# Side-chain swaps in a nanobody against a sorbitol transporter subunit

## The starting design

The starting design was a 119-residue nanobody (VHH) that could not be placed with confidence on its target, the PTS sorbitol transporter subunit IIA from Lachnospiraceae.

Target sequence: MKWNAVITETGSEVMGLLRASNQVDFRPNDRPTDLADYSVSYEGRPSEDLKKGDRIEIGSSSFRIVGLGANVNEKLQTRGTCTMNFSEKHTPATPDSIMLSGIGYPETCIKNGAKISVK

Starting nanobody: EVQLVESGGGVVQPGRSLRLSCAASGFTLSNNIMSWVRQAPGKGLEWIGDILGKFETDYNPSLKSLVTISRDDSTNTLYLQMNSLRAEDTAIYYCAKPVVSRGRLVELWGKGTLVTVSS

In silico complex, binder last:
């Protein structure tokens, strides 16, 4: 498994940011942060780089990586942070964006206790 | 208005040390996570490290033995100390702070300061 994680906290501003921008920021829960309100905390850092075409499963929803920003893997492997973008667009919104497409509702599948997995 | 201004770059010989400064205005450094990142010519962004509290630092493992991040709260200035500089440390160095802008969590960056390590 490239990534096997569980969501431990969902910041109070996350759903507003998701609605405004189609994006959710993820942070590992093993470090202090002043960004807890703006991000989803998770436990279980990825062990391998992600690639375009990989599937990310979140809770009962499944998404395919359709675009991958040039800096995503460096950030994941060092800081453990990433930005998931649910706009269905393929072109990375920023160098840090994971562009996702799939059948699922990020507003409902992103919740405390939901599992994140990538094979 | 929030501003970050990096300084202290220049041409240095390999093996020497250099301290970079990031002058912050419009906010208090001590209450914010701050980062140093760099971009070498033709390469992606590389995270150097973060500081949240005066002693709460976290570093890219590949750079940990070569760098130290600190701050001076009386001058609201963030520092990056770099030791044993090598040619591969040639890059534009930026300090960065997370902000919410137009419904997104983004990083505010300074203009950067160029460090060239050349014999």
């Amino acid at each position: 498994m490239k990534w096997n994680a569980v969501i431990t906290e969902t910041g109070s501003e996350v759903m507003g940011l998701l609605r405004a921008s189609n994006q959710v920021d993820f942070r590992p829960n093993d470090r202090p942060t002043d960004l807890a309100d703006y991000s989803v905390s998770y436990e279980g850092r990825p062990s391998e780089d992600l690639k375009k075409g990989d599937r990310i499963e979140i809770g009962s929803s499944s998404f395919r990586i359709v675009g991958l920003g040039a800096n995503v893997n460096e950030k994941l492997q060092t800081r453990g942070t990433c930005t998931m973008n649910f706009s269905e667009k393929h072109t990375p919104a920023t160098p840090d964006s994971i562009m996702l497409s799939g059948i699922g509702y990020p507003e409902t599948c992103i919740k405390n206790g939901a599992k994140i997995s990538v094979k | 208005e929030v501003q970050l201004v990096e300084s202290g770059g220049g041409v240095v010989q390999p093996g020497r040390s250099l301290r970079l400064s990031c002058a912050a205005s419009g906010f208090t450094l001590s209450n914010n996570i701050m980062s140093w990142v760099r971009q070498a010519p033709g390469k992606g962004l590389e995270w150097i490290g973060d500081i949240l509290g005066k002693f709460e630092t976290d570093y890219n493992p590949s750079l940990k033995s070569l760098v130290t991040i600190s701050r001076d709260d009386s001058t609201n200035t963030l520092y990056l100390q770099m030791n044993s500089l090598r040619a591969e440390d040639t890059a534009i160095y930026y300090c960065a702070k997370p902000v919410v802008s137009r419904g997104r969590l983004v990083e505010l960056w300074g203009k950067g300061t160029l460090v060239t390590v050349s014999s």

All structures and effects were computed, by comparing predicted interfaces, and none was measured. Each mutant was ranked against the reference, meaning the best design up to that point. Residues are numbered sequentially along each chain, without an antibody numbering scheme.

## The binder's three CDR loops

After Asp58Trp, in CDR2, the predicted interface was less stable than that of the reference. The swap exchanged a small acid for a large aromatic ring, but neither design had a reliable pose from which to read a cause.

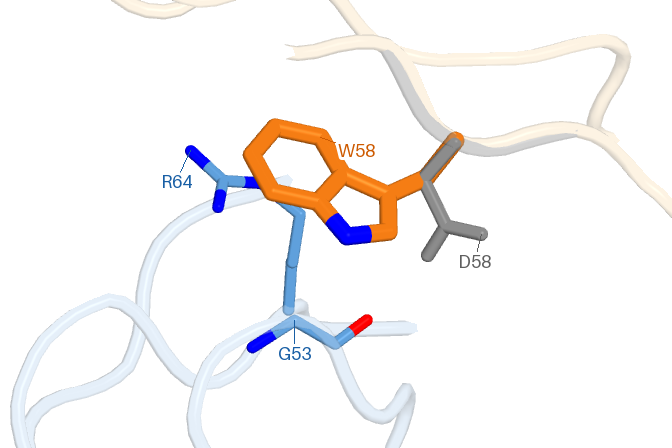
Asp58Trp with target Gly53 and Arg64, the old binder overlaid on the new pose, showing the old side chain in gray, the new one in orange and target residues in blue. Each close-up shows one of several predicted models, with close polar atoms joined by dashes; the text goes by what most predictions agree on, which may be fewer bonds.

The Glu107Trp mutant, altered in CDR3, was predicted to associate less readily than the reference. It also traded a negative charge for bulk, and its position on the target remained uncertain.

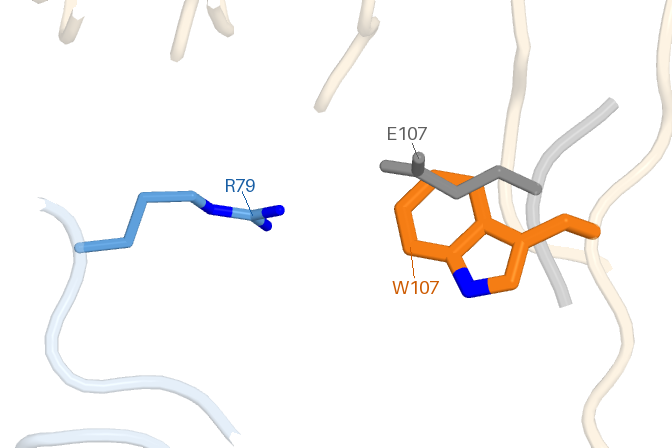
Glu107Trp with target Arg79.

Under Asn31Gln, in CDR1, the modelled interface became weaker. The side chain kept its amide and grew by a methylene group, and there were no dependable contacts to explain the decline.

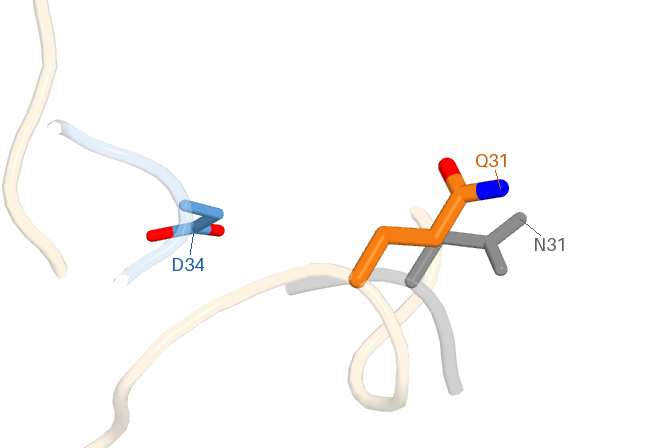
Asn31Gln with target Asp34.

With Val100Met in CDR3, the binder was expected to underperform the reference. A compact, branched side chain became a longer, flexible one, and the nanobody still had no settled placement.

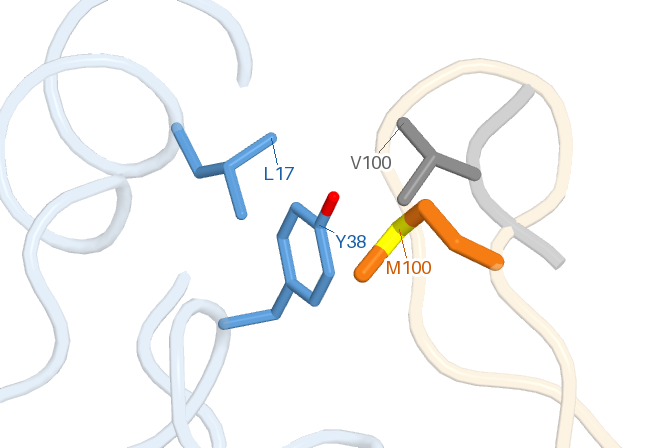
Val100Met with target Leu17 and Tyr38.

The Pro98Val mutant, also in CDR3, engaged the target less strongly than the reference in the prediction. Removing the proline ring may have loosened the loop, although neither pose was certain enough to test that idea. The starting design remained the reference.

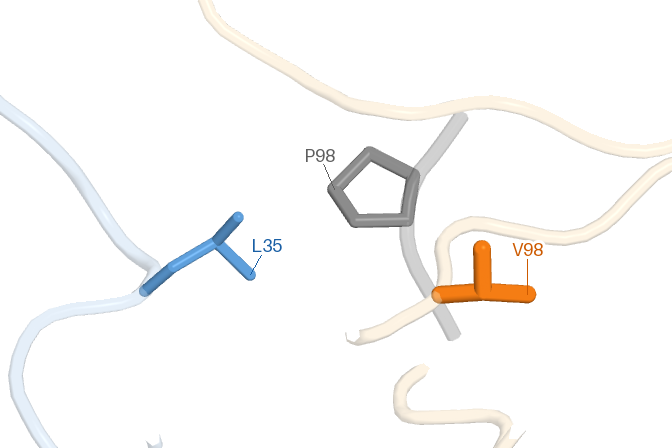
Pro98Val with target Leu35.

## Positions 53 and 33, in CDR2 and CDR1

Judged against the reference, Gly53Lys in CDR2 conferred greatly improved predicted binding. The nanobody now had a well-defined pose, in which its Lys53 lay against target Asp34 and made a backbone hydrogen bond to it. A side chain here plausibly supplied packing surface and restrained a backbone that glycine had left flexible. The positive charge may also have suited the acidic neighbour, though no salt bridge appeared. This mutant became the reference.

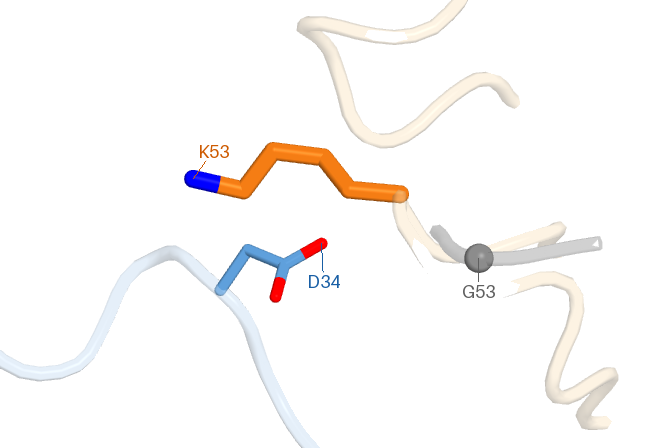
Gly53Lys with target Asp34, the old binder overlaid on the new pose.

After Ile33Glu, in CDR1, the computed interface was far more stable. Binder Ile33 had rested against target Asp34 and Leu35. Glutamate kept that packing and added hydrogen bonds to target Thr33 and the backbone of Asp34, while binder Asp50 gained a salt bridge with target Arg31. These polar contacts apparently outweighed the cost of bringing a negative charge near Asp34. The swap was carried forward with Gly53Lys.

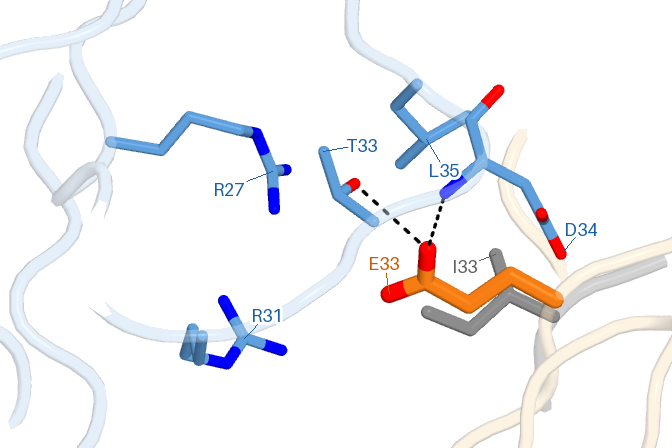
Ile33Glu with target Arg27, Arg31, Thr33, Asp34 and Leu35.

## The CDR3 and CDR1 contacts

The Glu107Gln mutant was predicted to associate less readily than the reference. Binder Glu107 had formed a salt bridge with target Arg79, whereas glutamine, similar in size but neutral, held no consistent contact. Binder Glu33 picked up a salt bridge with Arg79, and framework Leu45 lost its packing against target Asn71. Together with Glu107Trp, this suggested that position 107 needed its negative charge.

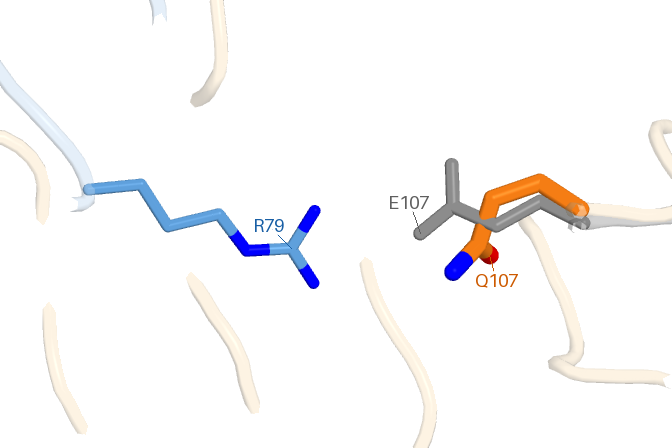
Glu107Gln with target Arg79.

Under Val100Ala, the modelled interface became much weaker. Binder Val100 had sat against target Tyr38, and with alanine the nanobody could no longer be placed reliably. Since methionine had also ranked lower in the starting design, valine's size and branched shape seemed to matter beyond simple hydrophobicity.

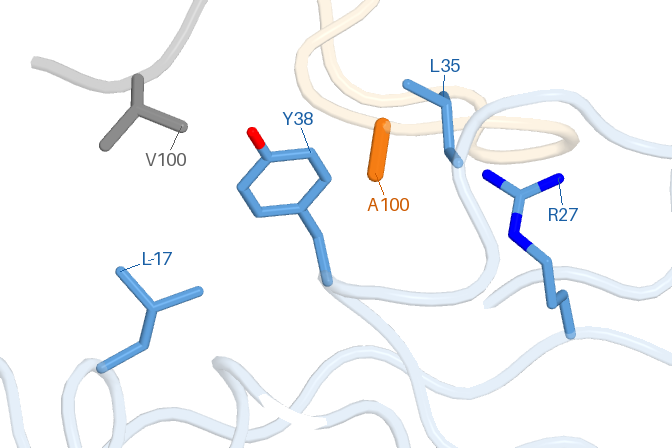
Val100Ala overlaid on the reference pose, with target Leu17, Arg27, Leu35 and Tyr38.

With Asn32Leu in CDR1, the binder was expected to fall far short of the reference. Binder Asn32 had only grazed target Asp34, while leucine packed against both Asp34 and Leu35. Elsewhere, however, binder Asn60 lost its packing with target Thr78, as did binder Arg104 with target Gln23, and binder Glu107 came near the like charge of target Asp96. The closer local fit may have shifted the nanobody at the expense of the wider interface.

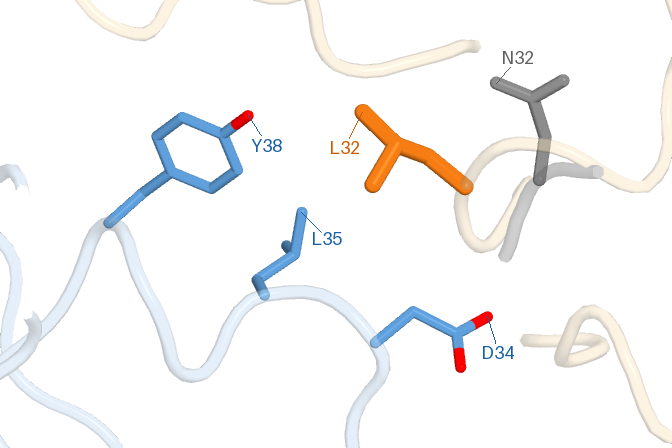
Asn32Leu with target Asp34, Leu35 and Tyr38.

The Arg104Leu mutant, in CDR3, was computed to engage the target far less strongly than the reference. Binder Arg104 had lain along target Ser21 and Gln23, and the mutant had no dependable pose. Those polar neighbours probably suited a long side chain with a polar tip better than a shorter hydrocarbon.

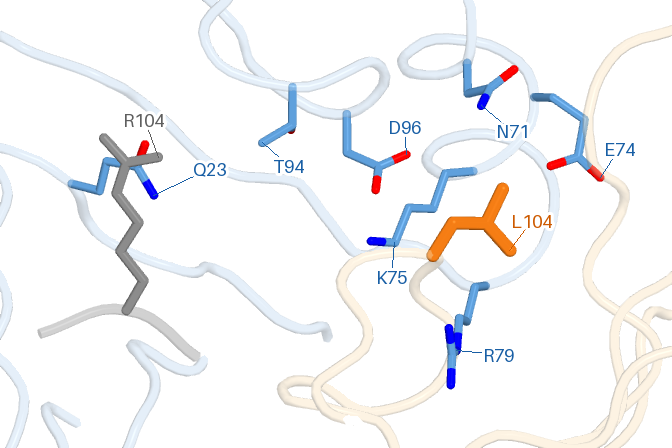
Arg104Leu overlaid on the reference pose, with target residues including Gln23, Glu74, Thr94 and Asp96.

Relative to the reference, Leu105His in CDR3 sharply diminished predicted binding. Binder Leu105 had packed against target Asp25, but histidine left the placement uncertain. Although the neighbour was acidic, a flat, polar ring appeared to be a poor substitute for leucine's aliphatic surface.

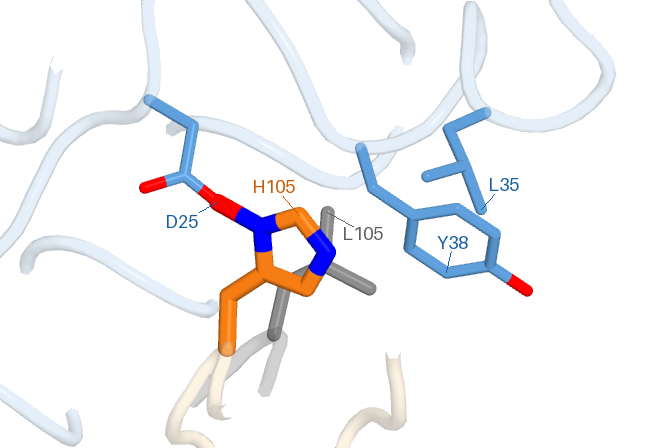
Leu105His with target Asp25, Leu35 and Tyr38.

After Pro98Ser, the predicted interface was much less stable. Binder Pro98 had contacted target Leu35, and the serine mutant lacked a clear pose. Both valine and serine had now ranked below proline, consistent with its ring shaping CDR3 as well as offering a nonpolar contact.

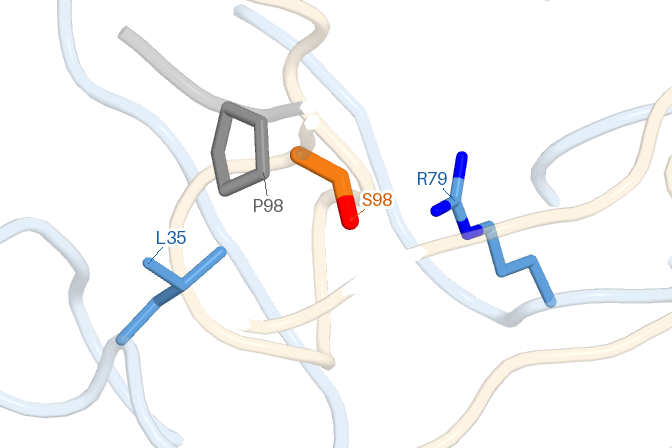
Pro98Ser overlaid on the reference pose, with target Leu35 and Arg79.

The Glu33Asn mutant was predicted to associate far less readily than the reference. Asparagine lost the hydrogen bonds to target Thr33 and the Asp34 backbone, and merely brushed Asp34 and Leu35. Binder Ser35 also lost its hydrogen bond to target Arg79, and binder Asp50 its salt bridges with target Arg31 and Arg79. Relieving the like-charge pairing with Asp34 did not compensate. Glutamate's reach and charge probably supported this polar network better than either asparagine or isoleucine did. None of the swaps in this group was kept.

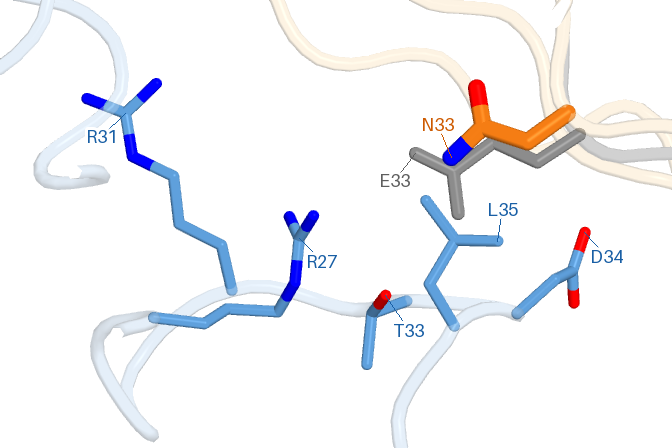
Glu33Asn with target Arg27, Arg31, Thr33, Asp34 and Leu35.

## The CDR2 and CDR3 contacts

Under Lys53Arg, the modelled interface became neither clearly stronger nor weaker. Arginine preserved the backbone hydrogen bond and packing with target Asp34 and added a salt bridge to it. That the bridge brought no evident benefit suggested that the advantage over glycine lay in features shared by lysine and arginine. The reference kept Lys53.

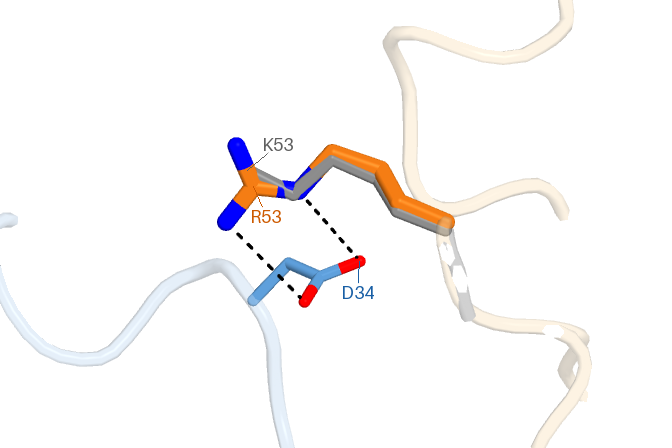
Lys53Arg with target Asp34.

With Leu105Arg, the binder was expected to underperform the reference by a wide margin. Arginine could in principle have paired with target Asp25, against which leucine had rested, but the mutant had no trustworthy pose. As with histidine, the likely lesson was that leucine's shape and nonpolar character counted for more than a possible polar partnership.

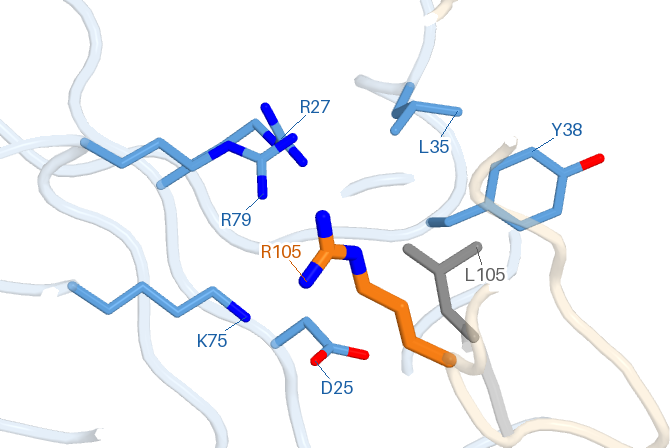
Leu105Arg overlaid on the reference pose, with target residues including Asp25, Arg27, Tyr38 and Arg79.

The Asp58Trp mutant, this time built on the design carrying Glu33 and Lys53, was computed to engage the target more strongly than the reference. Binder Asp58 had packed against target Arg31 and formed a salt bridge with it. Tryptophan gave up the bridge but covered both Arg31 and Pro32, plausibly because a broad aromatic ring sits well against arginine and proline. Binder Asp50 gained packing with target Arg31, and binder Leu45 a backbone hydrogen bond to target Asn71, while binder Leu52 lost its packing with target Thr33. The same swap had ranked lower in the starting design, so its value probably depended on an established pose that presented the ring to these residues. It was retained.

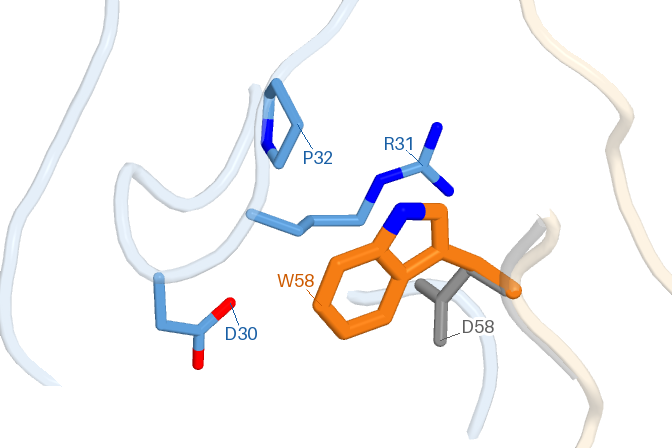
Asp58Trp with target Asp30, Arg31 and Pro32.

## The whole interface

The best design of the series combined Ile33Glu, Gly53Lys and Asp58Trp. It ranked far above the starting design, and its interface was predicted with confidence.

Final nanobody: EVQLVESGGGVVQPGRSLRLSCAASGFTLSNNEMSWVRQAPGKGLEWIGDILKKFETWYNPSLKSLVTISRDDSTNTLYLQMNSLRAEDTAIYYCAKPVVSRGRLVELWGKGTLVTVSS

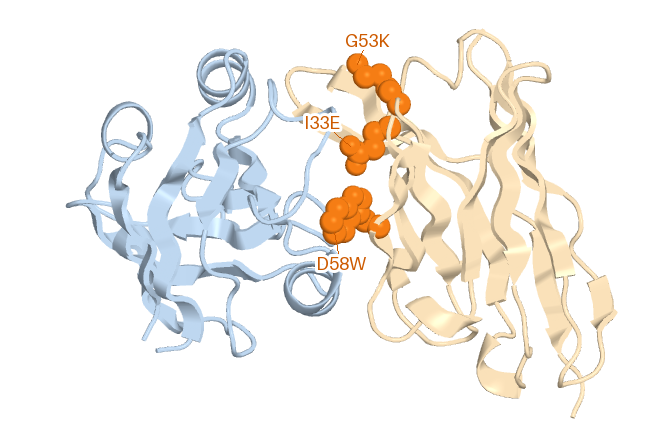
The final complex, with the target in pale blue, the binder in pale orange and side chains that differ from the start as orange spheres.

The predictions favored a binder that met the target's arginines with acids and fitted closely against its loop from Arg31 to Leu35. In the final design, binder Glu33 formed salt bridges with target Arg27 and Arg31 while hydrogen bonding to that loop. Binder Asp50 paired with target Arg31 and Arg79, and binder Glu107 with Arg79. In CDR2, the preference was for lysine or arginine at position 53, against target Asp34, and for tryptophan at 58 once Glu33 and Lys53 were present. Framework Trp47 and Asn60 added packing around target Thr78, although these positions, like Asp50, were never varied.

In CDR3, the predictions favored the existing shapes: proline at 98 against target Leu35, valine at 100 against Tyr38, arginine at 104 along Ser21 and Gln23, and leucine at 105 against Asp25. They disfavored glycine at binder position 53, a neutral residue at 33 or 107, leucine at 32 or 104, loss of the ring at 98, a smaller or longer side chain at 100, and histidine or arginine at 105.